Target: antibiotic biosynthesis monooxygenase from Croceicoccus, possibly a single domain of it: MQVIVAGWIKMAGDAAPTLQSATGHIDAALAEKGCLAYEWAVYPDKPDTILVFERWDSVDTLIAHLNAEPYFAMGGHLEAAGIAGADVLCHSVTGSQNIYGNDGLIAEEIFGQRTR

Starting nanobody, numbered sequentially along its chain: EVQLVESGGGLVQPGGSLRLSCTASGMINGFSWMGWYRQAPGNQRELAATIGFFGTTKYADSVKGRFTISRDKNTVYLQMNSLKPEDTAVYYCHLKLTSLDGSSDHYWGQGTQVTVSS

A model of the two together, with the target as the first chain:
């Protein structure tokens, strides 16, 4: 069962320089077994806020990451720059579907509920 | 409710070593900093060393290279080597907890005397 990690981290100052120097930590996390996505981006209208999005192929691979060097390296990188707050949750995934079909239109149903 | 349990300290000759420890009872989060502030008679309390949850360390210039702070979850250790008479002070364990909304709470230990003298 896949897990999505999603939320935001607020930095004490501008987040862009911190993320620009974090690419090595991001690459290391992407190389971990079971990492399907590992995205960290500056929030468009809040320069101190980082949007975090991760996908792991199981709870076990997320737990392994939380005990692995890339996790602590990123955490230490952010800690040194100054963390001001965070709201990051992990979500168990029971189902996934495309929102858009190959025709570019919104799917007629989302998890069995009609869109139109 | 957080409580800090300190141990270590004592009397030592110049050039000697001491190791302090401090354990926080209760909740600790990834925004926590633990360490020691020290206060000599007649002086203001000053940071000696502190360490973040992820291992970022900060030291006062006066102890850098001689003191080493380390952390294992809720327990923090201060290894004090090459002690000098000017290191004589009461050492207070300190915990900073920052909530997810950015507000901070500070907790202090009772203090541990360190005396460096012949």
């Amino acid at each position: 069962m896949q897990v999505i990690v999603a939320g935001w981290i607020k930095m004490a100052g501008d987040a862009a320089p911190t993320l620009q120097s974090a690419t090595g930590h991001i690459d290391a996390a992407l190389a971990e077994k079971g990492c399907l996505a590992y995205e960290w981006a500056v929030y468009p209208d809040k320069p101190d806020t980082i949007l975090v999005f991760e996908r792991w192929d199981s709870v076990d691979t997320l737990i392994a990451h939380l005990n692995a060097e890339p996790y602590f390296a990123m955490g230490g990188h952010l800690e040194a720059a100054g963390i001001a707050g965070a709201d990051v949750l992990c979500h168990s995934v029971t189902g996934s579907q495309n929102i858009y079909g190959n025709d570019g239109l919104i799917a007629e149903e989302i998890f069995g509920q009609r869109t139109r | 409710e957080v409580q800090l349990v300190e141990s270590g300290g004592g009397l030592v000759q110049p050039g000697g070593s001491l190791r302090l420890s401090c354990t926080a009872s209760g909740m600790i989060n990834g925004f926590s900093w633990m360490g020691w502030y020290r206060q000599a008679p007649g002086n203001q309390r000053e940071l000696a060393a502190t360490i973040g949850f992820f291992g970022t360390t900060k030291y006062a210039d006066s102890v850098k290279g001689r003191f080493t702070i380390s952390r294992d979850k809720n327990t923090v250790y201060l290894q004090m080597n090459s002690l000098k008479p000017e290191d004589t002070a009461v050492y207070y364990c300190h915990l900073k907890l920052t909530s997810l909304d950015g507000s901070s709470d500070h907790y202090w230990g009772q203090g541990t005397q360190v005396t460096v003298s012949s």

Every structure and binding effect here is predicted by computation, not measured in a laboratory.

## Mutant 1: CDR1 and CDR3

Would Trp33Phe + Asp101Trp + Gly102Leu be a gain or a loss for binding?

Result: Neither one, as predicted. The binder's Phe33 rests against target Glu79, as tryptophan does. In CDR3, Trp101 only grazes target Ala86, while Leu102 settles against Gly85 and Ala86. The added hydrophobic contact brings no net benefit, so the starting nanobody remains the working design.

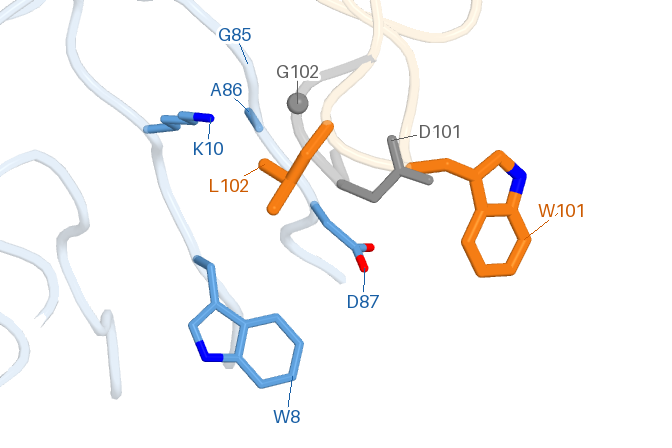
Gly102Leu and Asp101Trp near target Gly85 and Ala86, with the old binder overlaid on the new pose, old side chains gray, new ones orange and target residues blue. These views use one predicted model apiece and draw its polar contacts as dashes; the text goes by what most predictions agree on, which may be fewer bonds.

## Mutant 2: CDR2

Is Gly52Arg + Phe53Thr + Gly55Pro an upgrade?

Result: No, a large predicted downgrade. In the working design, the backbone at 53 and 55 hydrogen-bonds to target Glu79, with the binder's Gly52 close by. The mutant cannot be placed reliably on the target. Arginine may crowd the loop, and proline has no backbone NH to donate, but their effects cannot be separated here.

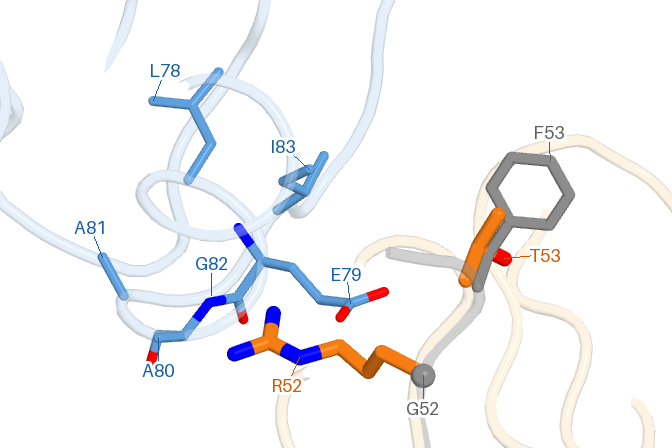
Gly52Arg and Phe53Thr, overlaid on the working design's pose, near target Glu79, Ala80 and Ile83.

## Mutant 3: CDR2 and CDR3

What's the binding verdict on Phe54Val + Gly55His + Leu100Ala?

Result: Unfavorable, with much weaker predicted binding. The binder's Phe54 normally lies across a helical patch formed by target Tyr71, Phe72, Gly75, Gly76 and Glu79. Valine would cover less of it. But the mutant also enlarges Gly55 and trims Leu100, which touches target Ala86, and no dependable model of the complex emerges to apportion blame.

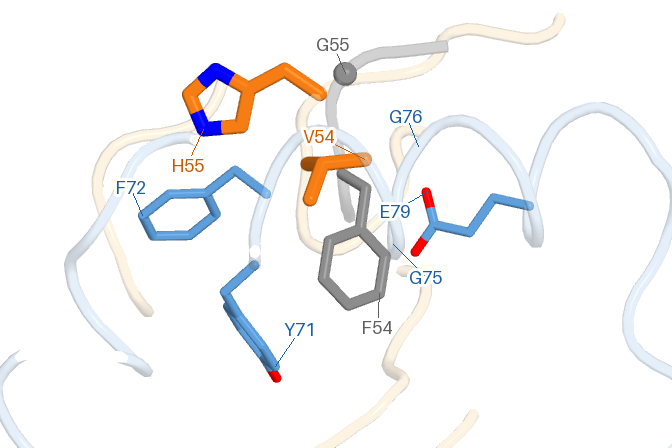
Phe54Val and Gly55His beside target Tyr71, Phe72, Gly75, Gly76 and Glu79.

## Mutant 4: Position 56

Which direction does binding move with Thr56His?

Result: Downward, in the prediction. This CDR2 threonine hydrogen-bonds to target Glu79 through both backbone and side chain, and sits against Ala80. With histidine, the binder's placement becomes uncertain. The ring may be too bulky for a spot so close to the helix.

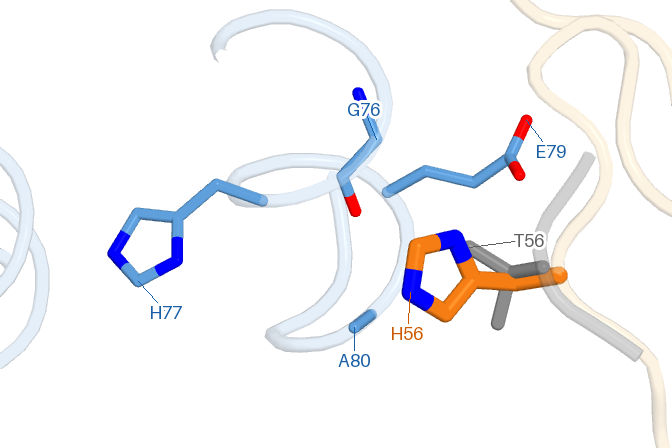
Thr56His near target Gly76, His77, Glu79 and Ala80.

## Mutant 5: Position 53

For the Phe53Pro variant, how does binding change, if at all?

Result: Predicted binding deteriorates. Phe53 engages target Glu79 through its backbone, and the mutant has no convincing bound arrangement. Proline removes the amide hydrogen and restricts the loop's shape, either of which could spoil that hydrogen bond.

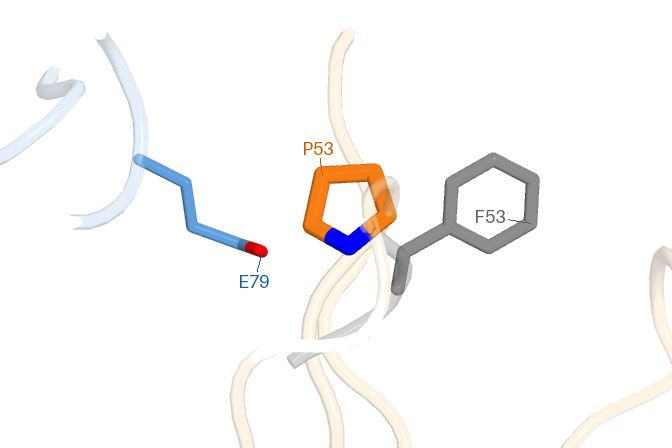
Phe53Pro beside target Glu79.

## Mutant 6: Position 55

Would Gly55Ser be a gain or a loss?

Result: Neither is predicted. Serine keeps the backbone hydrogen bond to target Glu79 and adds no new contact. This CDR2 position appears to have room for a small side chain. The working design keeps glycine.

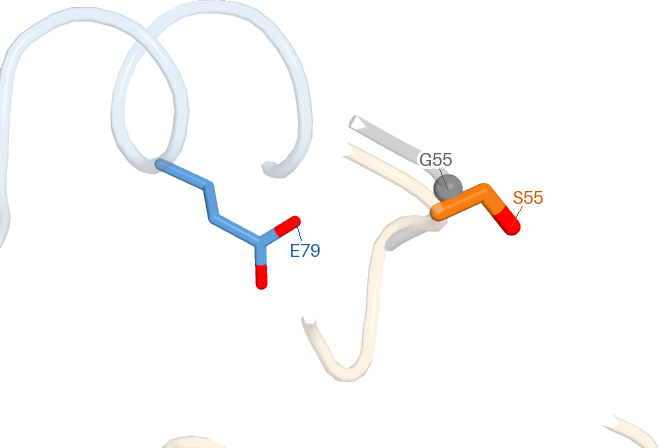
Gly55Ser beside target Glu79.

## Mutant 7: Position 53

Is Phe53Gly an upgrade?

Result: No, more of a sidegrade in the model. The backbone hydrogen bond to target Glu79 survives, and the binder's Phe31 picks up contact with target Gly85. Losing the whole ring costs nothing overall, whereas proline hurts, which suggests that position 53 matters mainly for its backbone. The working design is unchanged.

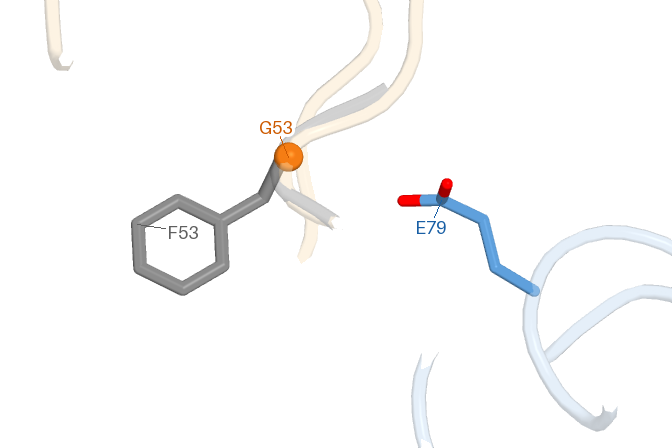
Phe53Gly beside target Glu79.

## Mutant 8: CDR2

What's the binding verdict on Phe54Val + Gly55Ala + Thr56Ile?

Result: Unfavorable, with far weaker binding expected. Each of these residues normally offers its backbone to target Glu79, and the mutant finds no trustworthy fit. It gives up both the ring that covers the helix and the threonine hydroxyl, so no single replacement can be blamed.

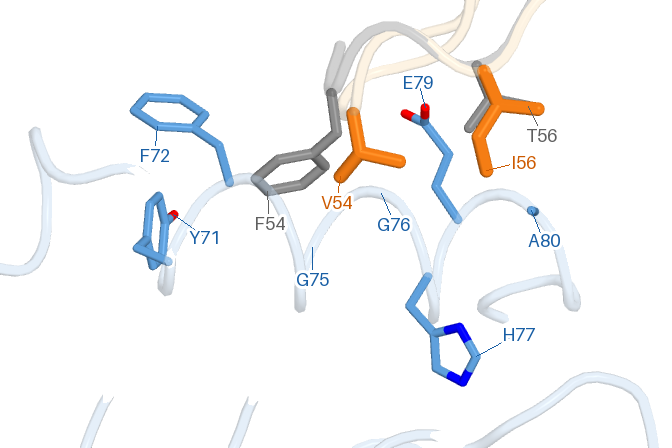
Phe54Val and Thr56Ile, overlaid on the working design's pose, near target Tyr71, Phe72, Glu79 and Ala80.

## Mutant 9: Position 31

Which direction does binding move with Phe31Tyr?

Result: Predicted binding moves upward. In CDR1, phenylalanine leans on target Ile83 and Ala86. Tyrosine keeps Ile83, gives up Ala86, and both touches and hydrogen-bonds to Glu79. The likely benefit is its hydroxyl, a good partner for a carboxylate, added without sacrificing the ring. Phe31Tyr enters the working design.

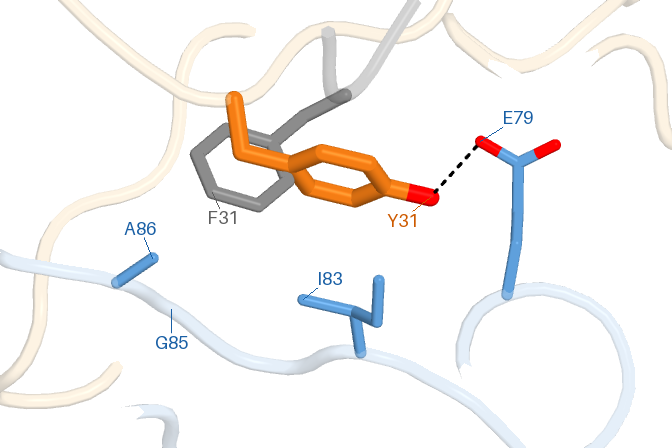
Phe31Tyr near target Glu79, Ile83, Gly85 and Ala86.

## Mutant 10: CDR2 and CDR3

For the Phe54Leu + Thr98Ile + Leu100Pro variant, which way does binding go?

Result: Downward, and steeply, in the prediction. In the working design, Phe54 covers the helix, Thr98 brushes target Ala84 and Gly85, and Leu100 now meets target Asp87. The mutant's position on the target is unresolved. Leucine lacks a flat ring and proline could bend CDR3, but neither effect is isolated.

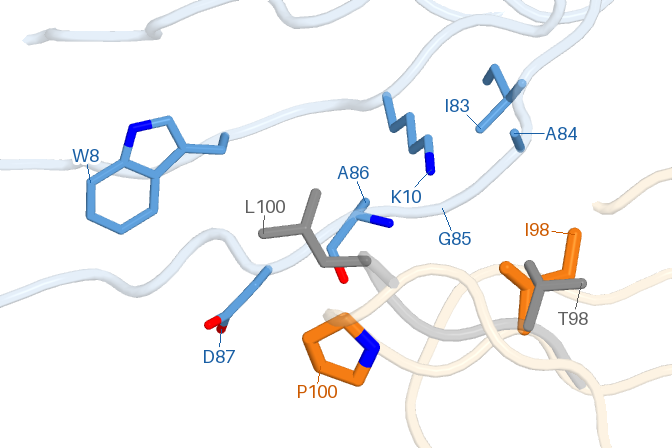
Leu100Pro and Thr98Ile, overlaid on the working design's pose, near target Trp8, Lys10 and Ala84 through Asp87.

## Mutant 11: Position 54

Would Phe54Asn be a gain or a loss?

Result: A large predicted loss. This lone replacement leaves no credible model of the complex. Target Gly75 and Gly76 have no side chains, so they probably expose a flat stretch of helix where a ring can lie beside Tyr71 and Phe72. Small, polar asparagine seems a poor substitute.

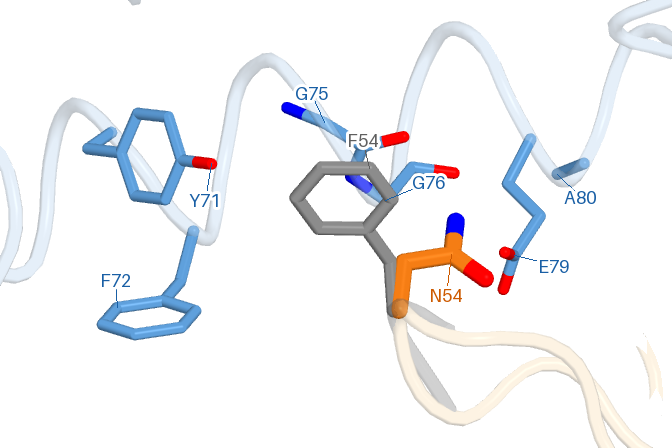
Phe54Asn, overlaid on the working design's pose, near target Tyr71, Phe72, Gly75, Gly76 and Glu79.

## Mutant 12: CDR3

Is Thr98Ile + Ser99Gly + Gly102His an upgrade?

Result: Yes, a predicted upgrade. Ile98 sits against target Ala84 and Gly85, which threonine only skims. His102 reaches target Lys10 and Ala84, where glycine offers little, and Gly99 lightly touches Gly85 and Ala86. CDR3 seems to fit the target's strands more closely, though the credit belongs to the set. All three replacements are carried forward.

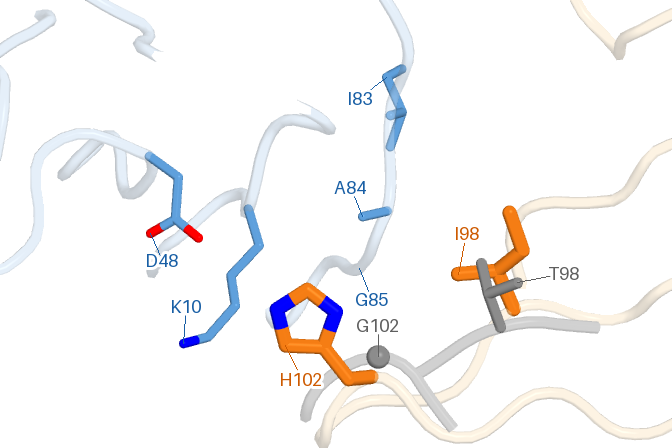
Gly102His and Thr98Ile near target Lys10, Ala84 and Gly85.

## Mutant 13: CDR1 and CDR2

What's the binding verdict on Tyr31His + Phe54Leu + Gly55Pro?

Result: Unfavorable, with computed binding much weaker. The mutant removes the Tyr31 hydroxyl and the Gly55 backbone NH, both likely donors to target Glu79, along with the ring at 54. It yields no reliable placement, and any of these losses could contribute.

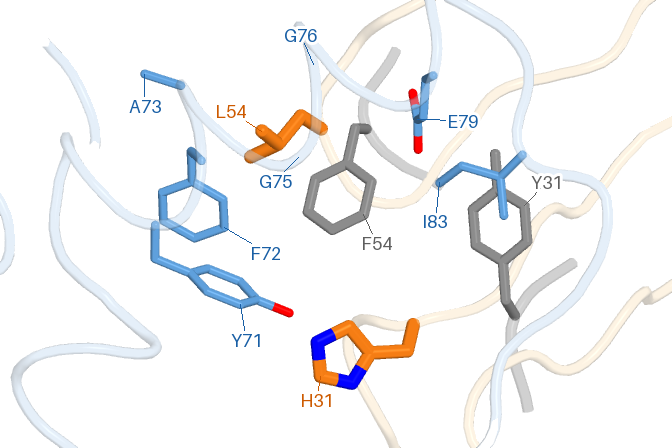
Phe54Leu and Tyr31His near target Tyr71, Phe72, Glu79 and Ile83.

## Mutant 14: Position 100

Which direction does binding move with Leu100Ser?

Result: Upward, according to the model. Leucine presses against target Asp87, whereas serine makes only glancing contact with Trp8, Lys10, Gly85, Ala86 and Asp87. These contacts alone do not explain the gain. Perhaps a smaller residue lets CDR3 settle better along the strand. Leu100Ser joins the working design.

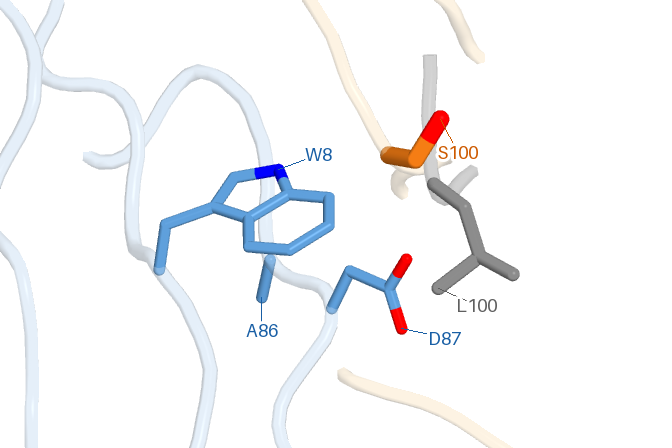
Leu100Ser near target Trp8, Ala86 and Asp87.

## Mutant 15: Position 31

For the Tyr31Asp variant, how does binding change, if at all?

Result: Predicted binding deteriorates sharply. Aspartate still touches target Ile83, but it replaces the hydrogen bond to Glu79 with a nearby like charge. Repulsion probably shifts the binder, because CDR3 suffers too: Asp101 no longer rests on target Lys10, and His102 loses its packing and backbone hydrogen bond with target Ala84.

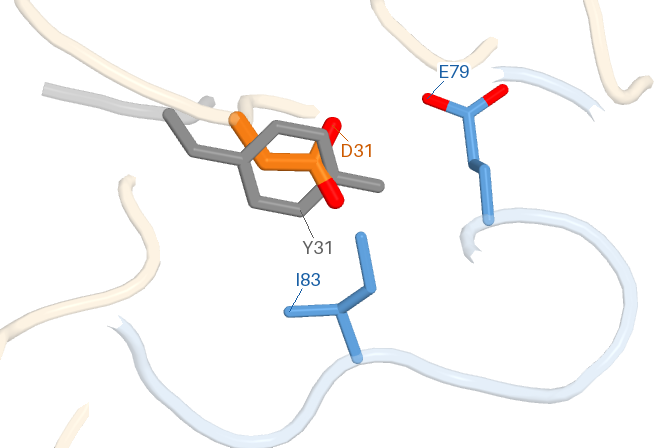
Tyr31Asp near target Glu79 and Ile83.

## Mutant 16: Position 100

Would Ser100Val be a gain or a loss?

Result: Neither one, by prediction. Valine exchanges serine's light contacts for packing against target Asp87. Since nonpolar valine does about as well as serine, the advantage over leucine may lie in size more than polarity. Serine stays in the working design.

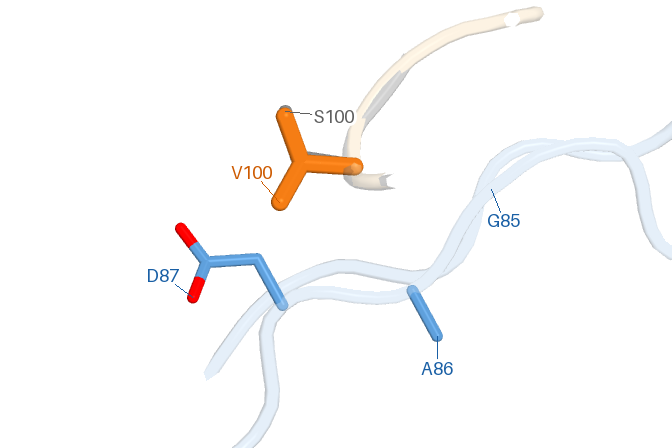
Ser100Val near target Gly85, Ala86 and Asp87.

## Mutant 17: Position 102

Is His102Gly an upgrade?

Result: No, a predicted downgrade. Histidine lies against target Lys10 and Ala84 and pairs its backbone with that of Ala84, which glycine merely grazes. The binder also loses Ile98's contact with target Gly85, Gly99's backbone hydrogen bond to Ala86, and Asp101's packing on Lys10. His102 therefore appears to steady the whole loop, and probably contributes to the gain in mutant 12.

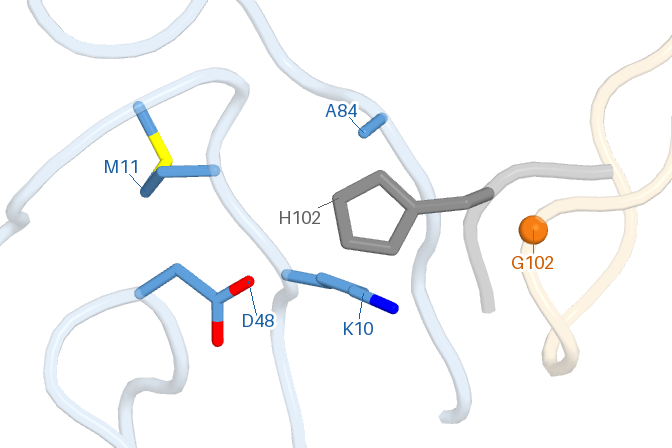
His102Gly near target Lys10, Met11, Asp48 and Ala84.

## Mutant 18: Position 52

What's the binding verdict on Gly52Val?

Result: Unfavorable, with far weaker predicted binding. Gly52 hardly contacts target Glu79, yet valine leaves the binder without a well-defined placement. Glycine probably supplies the space or backbone geometry that lets CDR2 wrap around the glutamate. That would also fit the loss in mutant 2, which has arginine here.

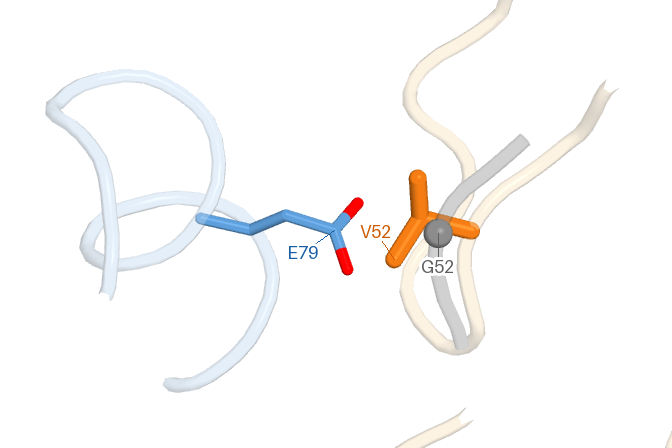
Gly52Val beside target Glu79.

## Mutant 19: CDR2 and CDR3

Which direction does binding move with Thr56Val + Asp101Ser + Ser103Asn?

Result: Nowhere; predicted binding stays flat. Val56 loses the side-chain hydrogen bond to target Glu79, but keeps the backbone one and rests against Glu79 and Ala80. Ser101 still touches target Lys10 without aspartate's salt bridge, and Asn103 skims target Ala84 as serine does. Neither lost interaction looks essential, although offsetting effects are possible. The working design is unchanged.

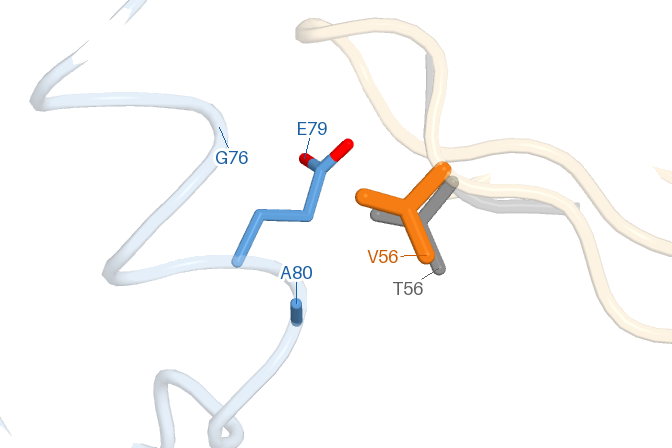
Thr56Val near target Gly76, Glu79 and Ala80.

## The resulting design

The best design overall is mutant 14, carrying Phe31Tyr + Thr98Ile + Ser99Gly + Leu100Ser + Gly102His. It is predicted to bind far better than the starting nanobody, with a confidently modelled interface.

Its sequence: EVQLVESGGGLVQPGGSLRLSCTASGMINGYSWMGWYRQAPGNQRELAATIGFFGTTKYADSVKGRFTISRDKNTVYLQMNSLKPEDTAVYYCHLKLIGSDHSSDHYWGQGTQVTVSS

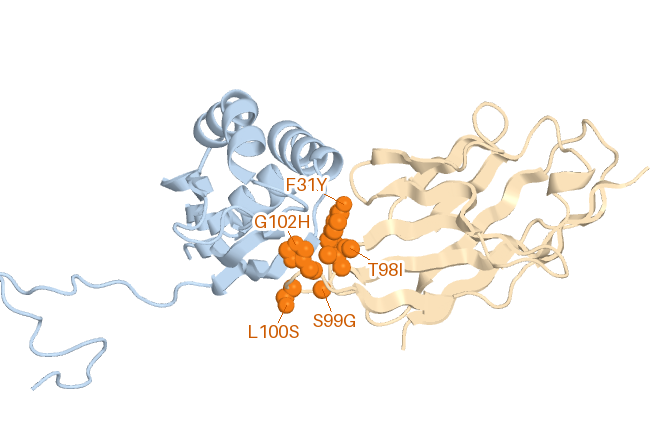
The final complex, with the target pale blue, the binder pale orange and side chains that differ from the start as orange spheres.

## What does this target want from a binder?

The predictions favor surrounding target Glu79 with hydrogen-bond donors, supplied by the binder's backbone from 53 through 56 and by Tyr31, whose ring also meets target Ile83. They favor phenylalanine at 54, lying on the helix at target Tyr71, Phe72, Gly75 and Gly76. Every mutant that replaces it fares much worse, although only asparagine is tested alone. Position 52 is best left as glycine, and 56 seems to suit a compact, branched side chain. There is some freedom for glycine at 53 and serine at 55.

Along the target's strands, the predictions favor a close-fitting CDR3. His102 lies against target Lys10 and Ala84, the backbones of Gly99 and His102 pair with target Ala86 and Ala84, and Ile98 rests on target Gly85. Position 100 does best with a small residue such as serine or valine, while the salt bridge from Asp101 appears optional.

The predictions argue against a negative charge at 31, proline in the backbone that holds Glu79, added bulk at 52 or 56, and loss of the ring at 54 or 102.